The starting design was an 84-residue minibinder, and it had no well-defined position on its target, an NTF2-related export protein from Endopterygota.

Target sequence: MSDVAVKNVDSACETAEEFTRVFYKQVDNSRHLTSKLYLDTGLLVWNGNGISGNDKIQKFLMDLPASNHTLKSLDAQPISDVLVANKLTYLIQACGDVTYQNEETKKPFQQTFLIVAVDGKWKIASDCFRLQVPYGN

Starting binder sequence: RVFRSLDDKPDDKFLSPFFTYERDEDSPPDDPKVKVIIRNSKGEIVAEIIVPEDSYVNFLVVGDIVFVFVLSRRGLVVYTIRLN

Structure prediction before any mutation:
Amino acid sequence: MSDVAVKNVDSACETAEEFTRVFYKQVDNSRHLTSKLYLDTGLLVWNGNGISGNDKIQKFLMDLPASNHTLKSLDAQPISDVLVANKLTYLIQACGDVTYQNEETKKPFQQTFLIVAVDGKWKIASDCFRLQVPYGN
Amino acid sequence: RVFRSLDDKPDDKFLSPFFTYERDEDSPPDDPKVKVIIRNSKGEIVAEIIVPEDSYVNFLVVGDIVFVFVLSRRGLVVYTIRLN
Repeated sequence: MSDVAVKNVDSACETAEEFTRVFYKQVDNSRHLTSKLYLDTGLLVWNGNGISGNDKIQKFLMDLPASNHTLKSLDAQPISDVLVANKLTYLIQACGDVTYQNEETKKPFQQTFLIVAVDGKWKIASDCFRLQVPYGN
Repeated sequence: RVFRSLDDKPDDKFLSPFFTYERDEDSPPDDPKVKVIIRNSKGEIVAEIIVPEDSYVNFLVVGDIVFVFVLSRRGLVVYTIRLN
């Protein structure tokens, strides 16, 4: 499953559950498919590393260490079309833990997506991933 | 590959906004706060916000606007900041 289709009757919560399931499955297991999840003009900011363009984002993700993401919470809401003209748009906020290279140490993360419906599929317009550690550690 | 800390200061070669953090020295001990300094890709300060120390902070760039999401025990606060 390389993309997430827009359904006739849709809710932000159902879409977010399906989209993040596909997204993290691809990031953890099938990174060569991730470019299809982003708009050509998509933006990823990964721990302060800004990458623009779906193919460049895929290359960046493929260079990261192997990962295993586990979601703990997920919020989603429709967004006014003021940000992306005339396109159905959802804001998704995902939180959870990630481990790298089969290490046991879990790192908390937060990831925020802005997804837009284009040609019957959900695509990421903007994405921000941050590893979260308490201040002072 | 070595991961960087959440003290998100990328190398000068990255073209994204980023945060730096300072302890808010005026905050009371039972409600410690952190100053989150939002910088553009050139490292220039575009905003400063004060958040609870245990907040989760993330952002989303749309055009020249940064939305900063601050999640704490009190809920979610969203800041809108122009980068240019």

Every structure and effect described here was predicted by computation, and nobody measured binding. Residues belong to the binder unless they are identified as the target's.

The first trial changed phenylalanine 3 to tryptophan, tyrosine 56 to glutamine and phenylalanine 69 to valine. The modelled interaction got much stronger, and this design became the current lead. The binder now settled into place, with Trp3 in its first strand against target Trp46 and Leu64, and Val69 in its sixth strand against target Leu91 and Thr112. Gln56, in the fifth strand, only grazed the surface. New hydrophobic packing may have helped, but no single replacement could be credited.

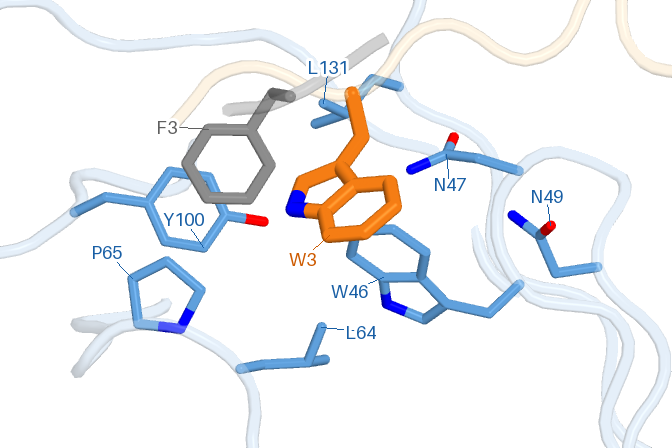
Phenylalanine 3 to tryptophan near target Trp46 and Leu64, with the old side chain gray, the new one orange and target residues blue. Throughout, dashed lines are the polar contacts of just the one model drawn; the discussion ignores those that don't recur across predictions.

Trial 2 took arginine 1 to phenylalanine, leucine 15 to aspartate and asparagine 58 to arginine, and predicted affinity was lower. Asn58, in the fifth strand, had hydrogen-bonded to target Thr112 and the backbone of target Cys128. Arginine bonded to target Gln110 instead and brought its positive charge close to target Arg130, a likely source of repulsion. Loop residue 15 also lost its packing on target Leu43, and the binder shifted.

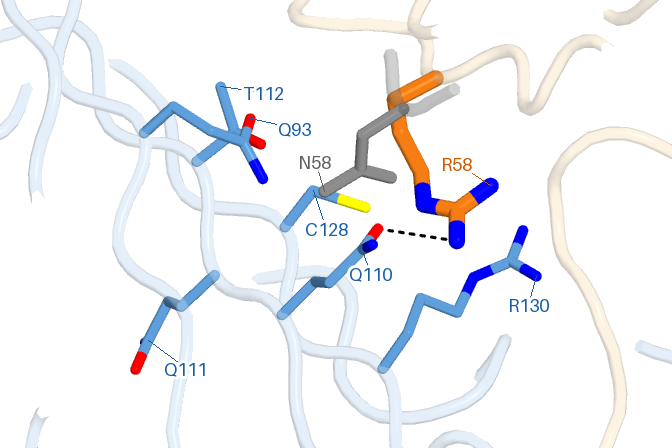
Asparagine 58 to arginine among target Gln110, Thr112, Cys128 and Arg130.

With glycine 63 to asparagine and leucine 76 to tyrosine, trial 3 improved the modelled interface, and both replacements were kept. Leu76, in the seventh strand, had rested on target Asp75, Gln77 and Gln93. In a shifted pose, tyrosine packed on target Asp75, Leu91 and Gln93 and hydrogen-bonded to the aspartate. A ring bearing a hydroxyl plausibly suited this partly polar patch. Asn63 merely brushed target Ala85.

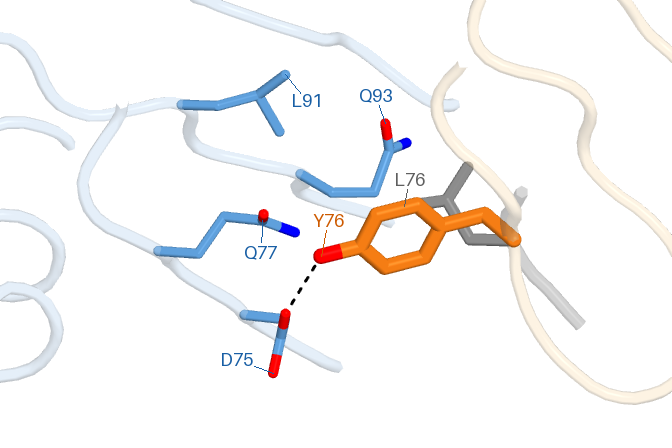
Leucine 76 to tyrosine beside target Asp75, Gln77, Leu91 and Gln93, with the old binder laid onto the new pose.

Trial 4 combined asparagine 58 to threonine, leucine 60 to methionine and arginine 82 to threonine, a set predicted to be very harmful. In the current lead, Asn58 hydrogen-bonded to target Gln110, Thr112 and Arg130. Threonine, shorter and without an amide, kept only the packing on target Cys128. Met60 preserved most of leucine's contacts and residue 82 had hardly any to lose, so the missing hydrogen bonds were the likeliest cause.

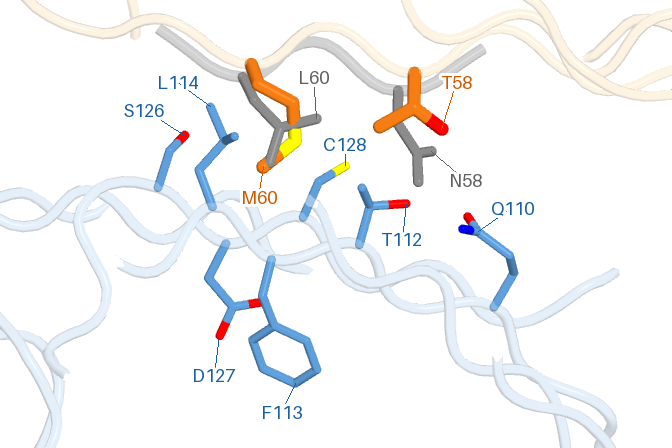
Leucine 60 to methionine and asparagine 58 to threonine facing target Gln110, Thr112, Leu114 and Cys128.

Arginine 1 to methionine and valine 62 to histidine, in trial 5, left predicted affinity about level and were not retained. Met1 reached target Pro134, and His62 packed on target Leu114 and Ala125, which valine had only skimmed. Leu60 meanwhile let go of target Leu114 and Cys128, perhaps cancelling the gains.

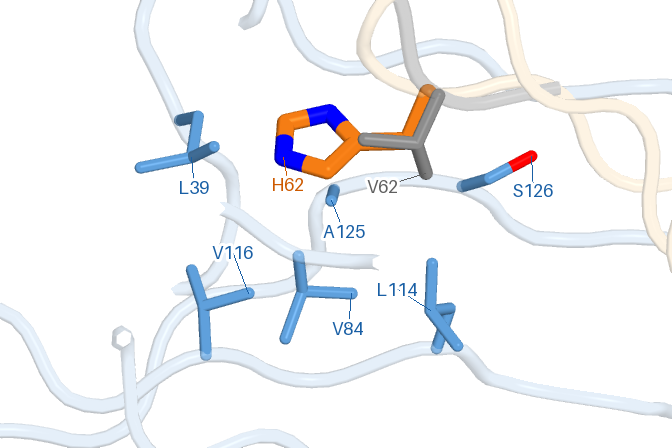
Valine 62 to histidine near target Leu114, Ala125 and Ser126.

In trial 6, valine 57 to glutamine, phenylalanine 59 to threonine and phenylalanine 67 to isoleucine weakened the modelled interaction. Phe67, in the sixth strand, had spanned target Ile79, Leu83 and Leu114, whereas the smaller isoleucine reached only Leu114. Residue 57 kept its backbone bond to target Arg130, and residue 59 remained peripheral. Reduced coverage of the hydrophobic patch may have contributed, as may the loss of Tyr76's bond to target Asp75.

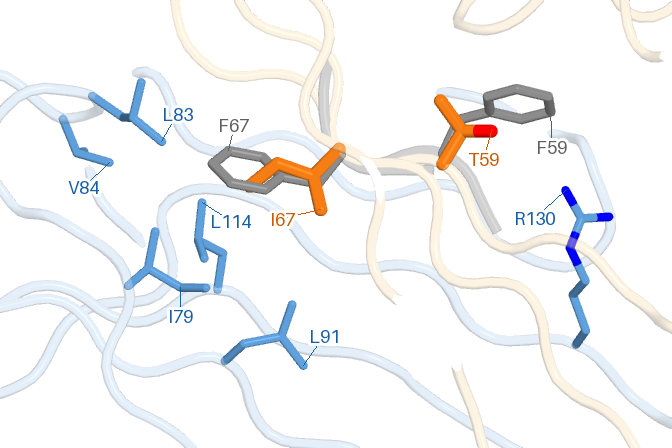
Phenylalanine 67 to isoleucine and phenylalanine 59 to threonine, with target Ile79, Leu83, Leu114 and Arg130.

Trial 7 changed phenylalanine 59 to leucine, leucine 60 to isoleucine and valine 69 to tyrosine. The result was far inferior by the score. Leu59 stayed at the margin, Ile60 exchanged target Asp127 and Cys128 for Leu91, and Tyr69 pressed on target Leu91 and Gln93, which valine had scarcely reached. The binder moved, and the backbones of Val57 and Val61 lost their bonds to target Arg130 and Ser126. The added bulk or altered branching may have pried the fifth strand away.

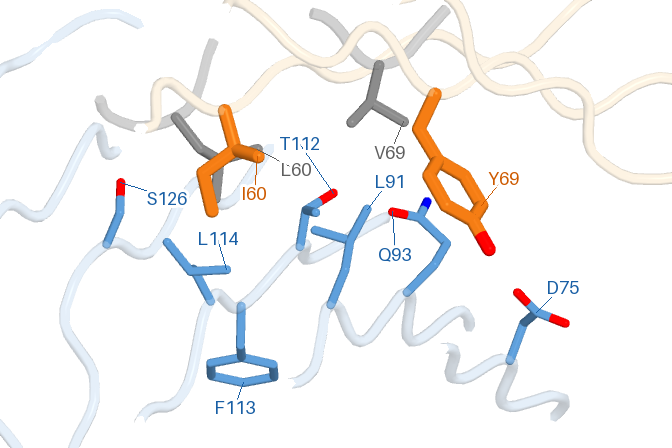
Leucine 60 to isoleucine and valine 69 to tyrosine against target Leu91, Gln93, Thr112 and Leu114.

The modelled interface deteriorated sharply in trial 8, which made valine 2 to alanine, leucine 6 to methionine and phenylalanine 67 to histidine. Ala2 grazed target Tyr135 and Met6 found target Val133, but His67 held none of phenylalanine's hydrophobic contacts. The pose shifted and Val57's backbone bond disappeared. Which replacement set this off was unclear.

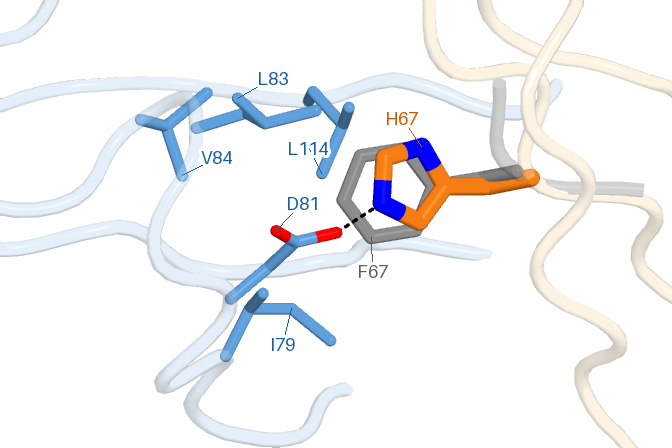
Phenylalanine 67 to histidine near target Ile79, Leu83 and Leu114.

Trial 9 brought valine 2 to isoleucine, lysine 9 to glutamate and phenylalanine 67 to glutamine, and predicted affinity fell steeply. The binder adopted a different pose. Ile2 lay on target Tyr135, Glu9 had no lasting partner, and Gln67 left target Ile79 and Leu114 to bond with the backbone of target Asp81 and Leu83. A flexible amide was probably a poor substitute for a ring on that hydrophobic surface.

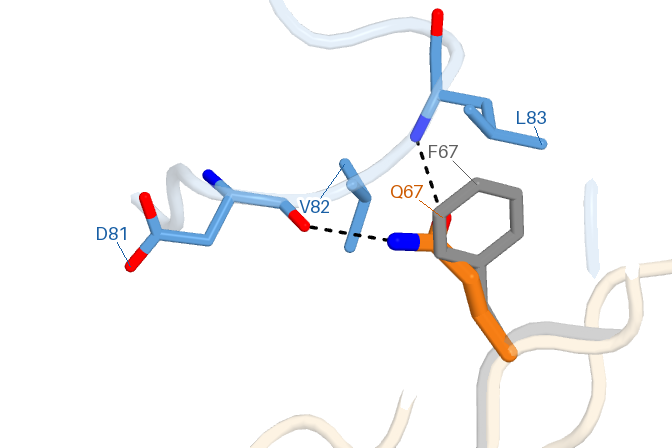
Phenylalanine 67 to glutamine beside target Asp81, Val82 and Leu83, with the old binder laid onto the new pose.

Leucine 6 to histidine, leucine 15 to serine and asparagine 58 to threonine made the modelled interaction much weaker in trial 10. His6 gained packing on target Val45 and Gly48, while residue 15 lost its hold on Val45. Thr58 again made none of asparagine's hydrogen bonds. The repetition strengthened the case for asparagine, although neither trial had changed it alone.

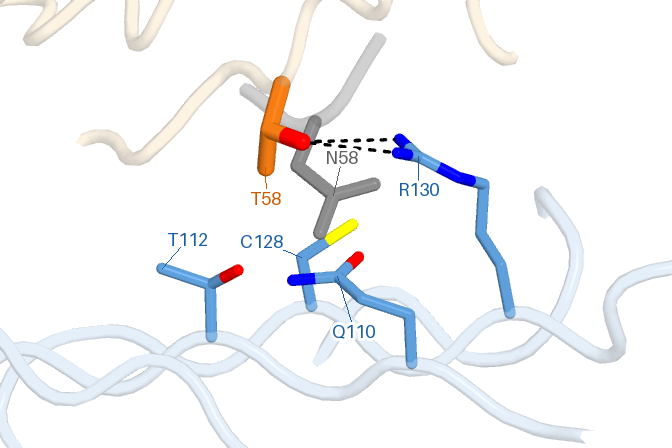
Asparagine 58 to threonine facing target Gln110, Thr112, Cys128 and Arg130.

Trial 11 joined phenylalanine 18 to tyrosine, phenylalanine 59 to leucine and valine 62 to histidine. The set was predicted to be helpful and became part of the current lead. His62 again packed on target Leu114 and Ala125 while Leu60 gave up some contacts. Residue 18 stayed off the target, and Leu59 made only glancing contact. Since the same histidine had brought no net gain in trial 5, the contacts did not explain this improvement.

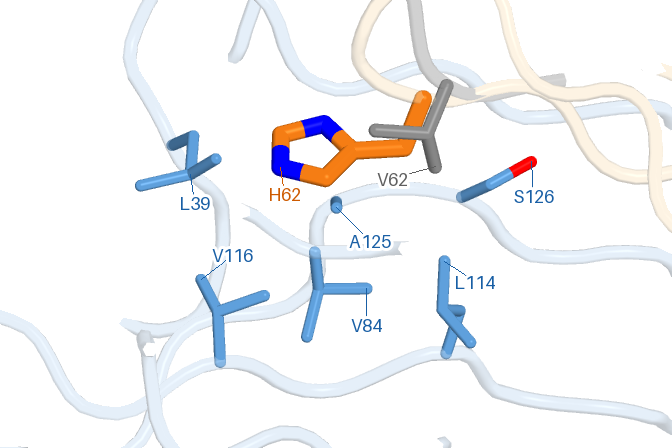
Valine 62 to histidine with target Leu114, Val116, Ala125 and Ser126.

Serine 16 to histidine and serine 27 to alanine, both in loops, were predicted to be harmless in trial 12 but offered no advantage and were dropped. His16 newly touched target Leu43 and Phe14 reached target Ile51 and Ser52, while Thr80 left target Leu83. Residue 27 remained out of contact. Extra packing from this loop apparently counted for little.

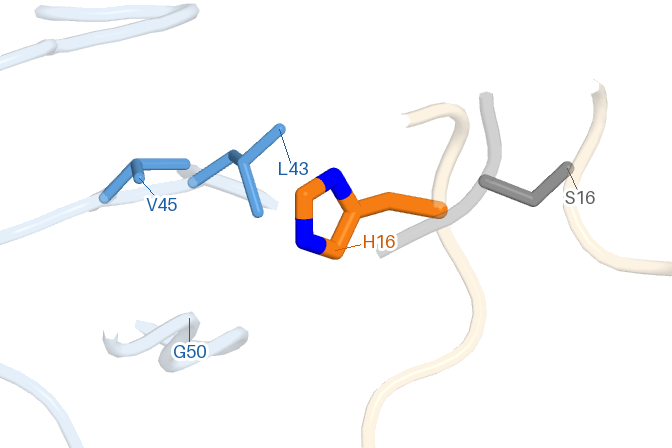
Serine 16 to histidine near target Leu43, Val45 and Gly50.

In trial 13, arginine 1 to methionine, aspartate 12 to glutamate and serine 16 to histidine made little difference to predicted affinity, so the current lead stood. Residue 1 lost target Pro134 and residue 12 lost its backbone bond to target Gly48, while His16 gained target Val45. These loop contacts seemed readily traded.

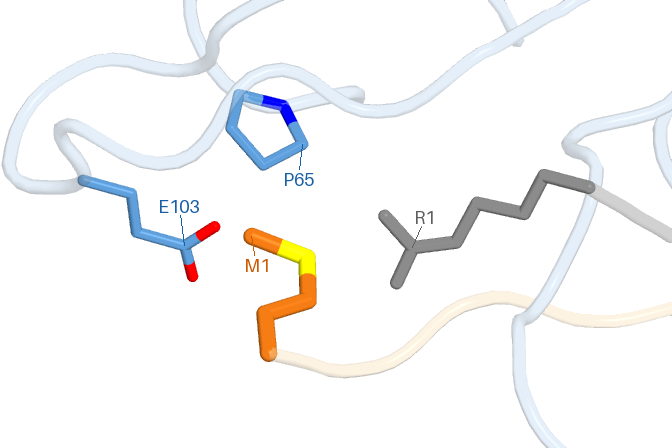
Arginine 1 to methionine with target Pro65 and Glu103, the old binder laid onto the new pose.

Trial 14, proline 10 to valine with leucine 60 to isoleucine, was inferior by the score. Val10 packed on target Gly50, and Ile60 gained target Leu91 and Leu114 while losing Phe113. As in trial 7, the pose shifted. Isoleucine branches closer to the backbone than leucine and may have fitted less well, though removing the rigid proline could also have mattered.

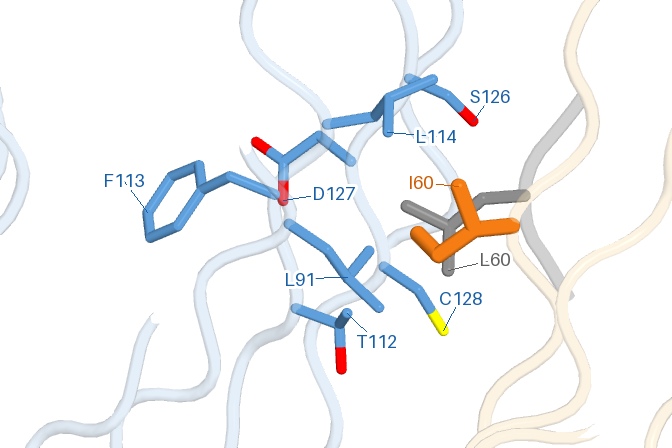
Leucine 60 to isoleucine among target Leu91, Thr112, Phe113 and Leu114.

Arginine 4 to glutamate and leucine 71 to phenylalanine lowered predicted affinity in trial 15. Phe71 met the same target residues as leucine, Gln93 and Gln110, so its size bought no new partners. Residue 4 lost its backbone bond to target Val133, and in the shifted pose Trp3 came away from target Gln132 and Val133. This suggested that the first strand's pairing with the target mattered.

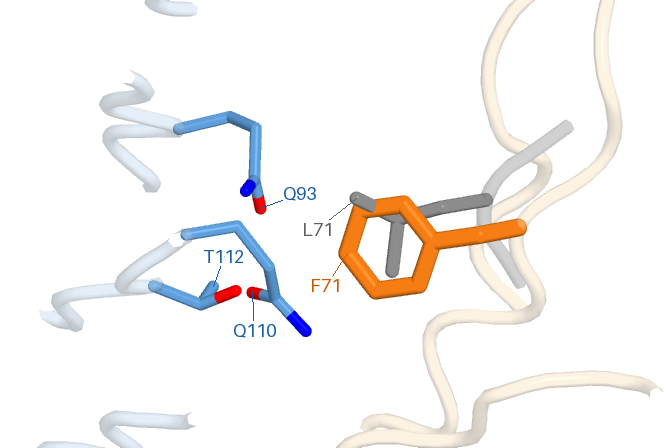
Leucine 71 to phenylalanine beside target Gln93, Gln110 and Thr112.

Trial 16 changed serine 5 to phenylalanine, threonine 20 to serine and tyrosine 76 to proline, and the modelled interface deteriorated greatly. Residue 5 still lay on target Arg130, and residue 20 still had no contact. Pro76 lost tyrosine's hydrogen bonds to target Asp75 and Gln77 and its packing on target Gln93. Proline also lacks the backbone NH used in strand pairing, making it the likeliest culprit.

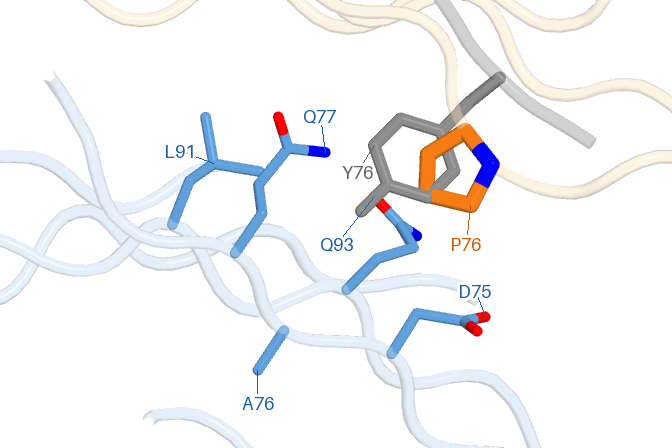
Tyrosine 76 to proline near target Asp75, Gln77 and Gln93.

In trial 17, glutamine 56 to glutamate and valine 69 to threonine were predicted to be strongly harmful. Glu56 kept the bond to target Gln132, and Thr69 packed on target Leu91, where valine had sat loosely. However, Leu71 lost target Gln93 and Gln110, and Tyr76 lost its bond to target Asp75. Both replacements added polarity with little change in shape, so the cost of shielding a charge or hydroxyl from water was a possible reason.

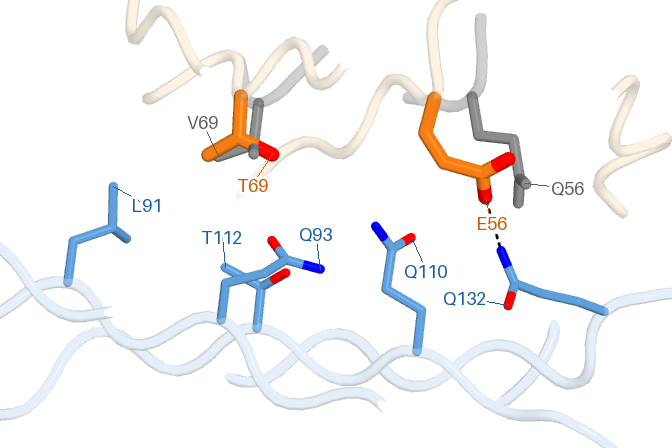
Glutamine 56 to glutamate and valine 69 to threonine, with target Leu91, Gln93, Gln110 and Gln132.

Trial 18 made aspartate 7 to glutamate, aspartate 11 to asparagine and phenylalanine 67 to histidine. Predicted affinity hardly moved, and the set was not kept. Residue 7 remained peripheral. Asn11 gave up the salt bridge with target Arg130, but Asp8 took it over. His67 retained phenylalanine's packing on target Ile79 and Leu114, so histidine could serve here and was unlikely to explain trial 8 by itself.

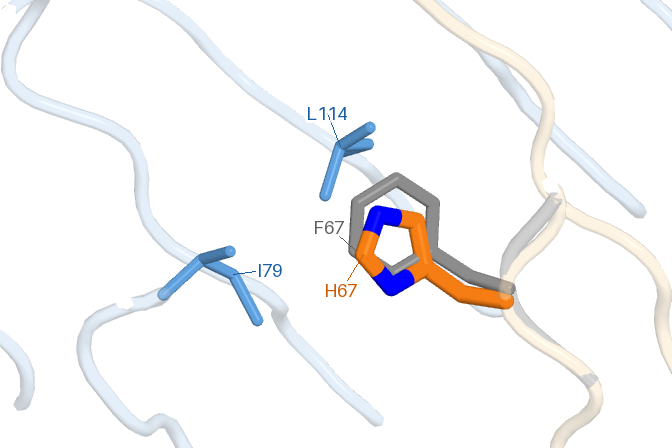
Phenylalanine 67 to histidine beside target Ile79 and Leu114.

The best design overall came from trial 11 and carried the replacements of trials 1, 3 and 11. It was far superior to the start by the score, with a confidently predicted interface.

Final binder sequence: RVWRSLDDKPDDKFLSPYFTYERDEDSPPDDPKVKVIIRNSKGEIVAEIIVPEDSQVNLLVHNDIVFVVVLSRRGYVVYTIRLN

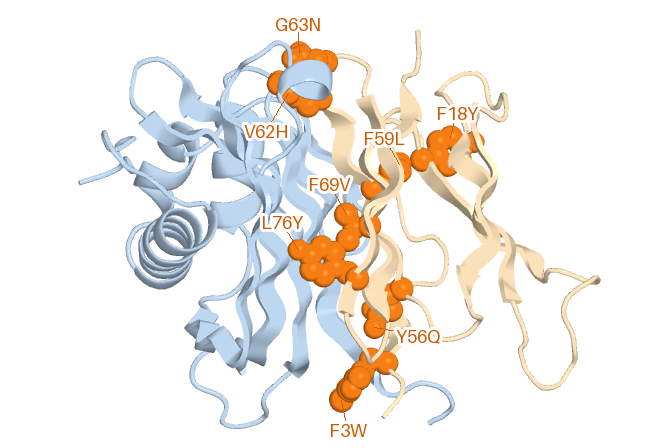
The final complex, with the target pale blue, the binder pale orange and side chains that differ from the start as orange spheres.

Because replacements came in groups, the lessons for single positions were inferences. The predictions favored a binder whose fifth strand lay closely along the target, with backbone bonds from residues 57 and 61 to target Arg130 and Ser126. Asparagine at 58 served target Gln110, Thr112 and Arg130, leucine at 60 packed around target Thr112 and Phe113, and histidine at 62 covered target Leu114 and Ala125. Nearby, they favored a flat ring at 67 over target Ile79 and Leu114, small nonpolar valine at 69, neutral glutamine at 56, and tyrosine at 76 bonding to target Asp75 and Gln77. The binder's N-terminal segment paired with the target's backbone between Leu131 and Tyr135, with Trp3 packed alongside, and a loop aspartate met target Arg130.

The predictions disfavored sets that put arginine or threonine at 58, isoleucine at 60, isoleucine or glutamine at 67, tyrosine or threonine at 69, or proline at 76. Extra loop contacts gave little predicted benefit, and were no substitute for keeping the strands seated and their hydrogen bonds intact.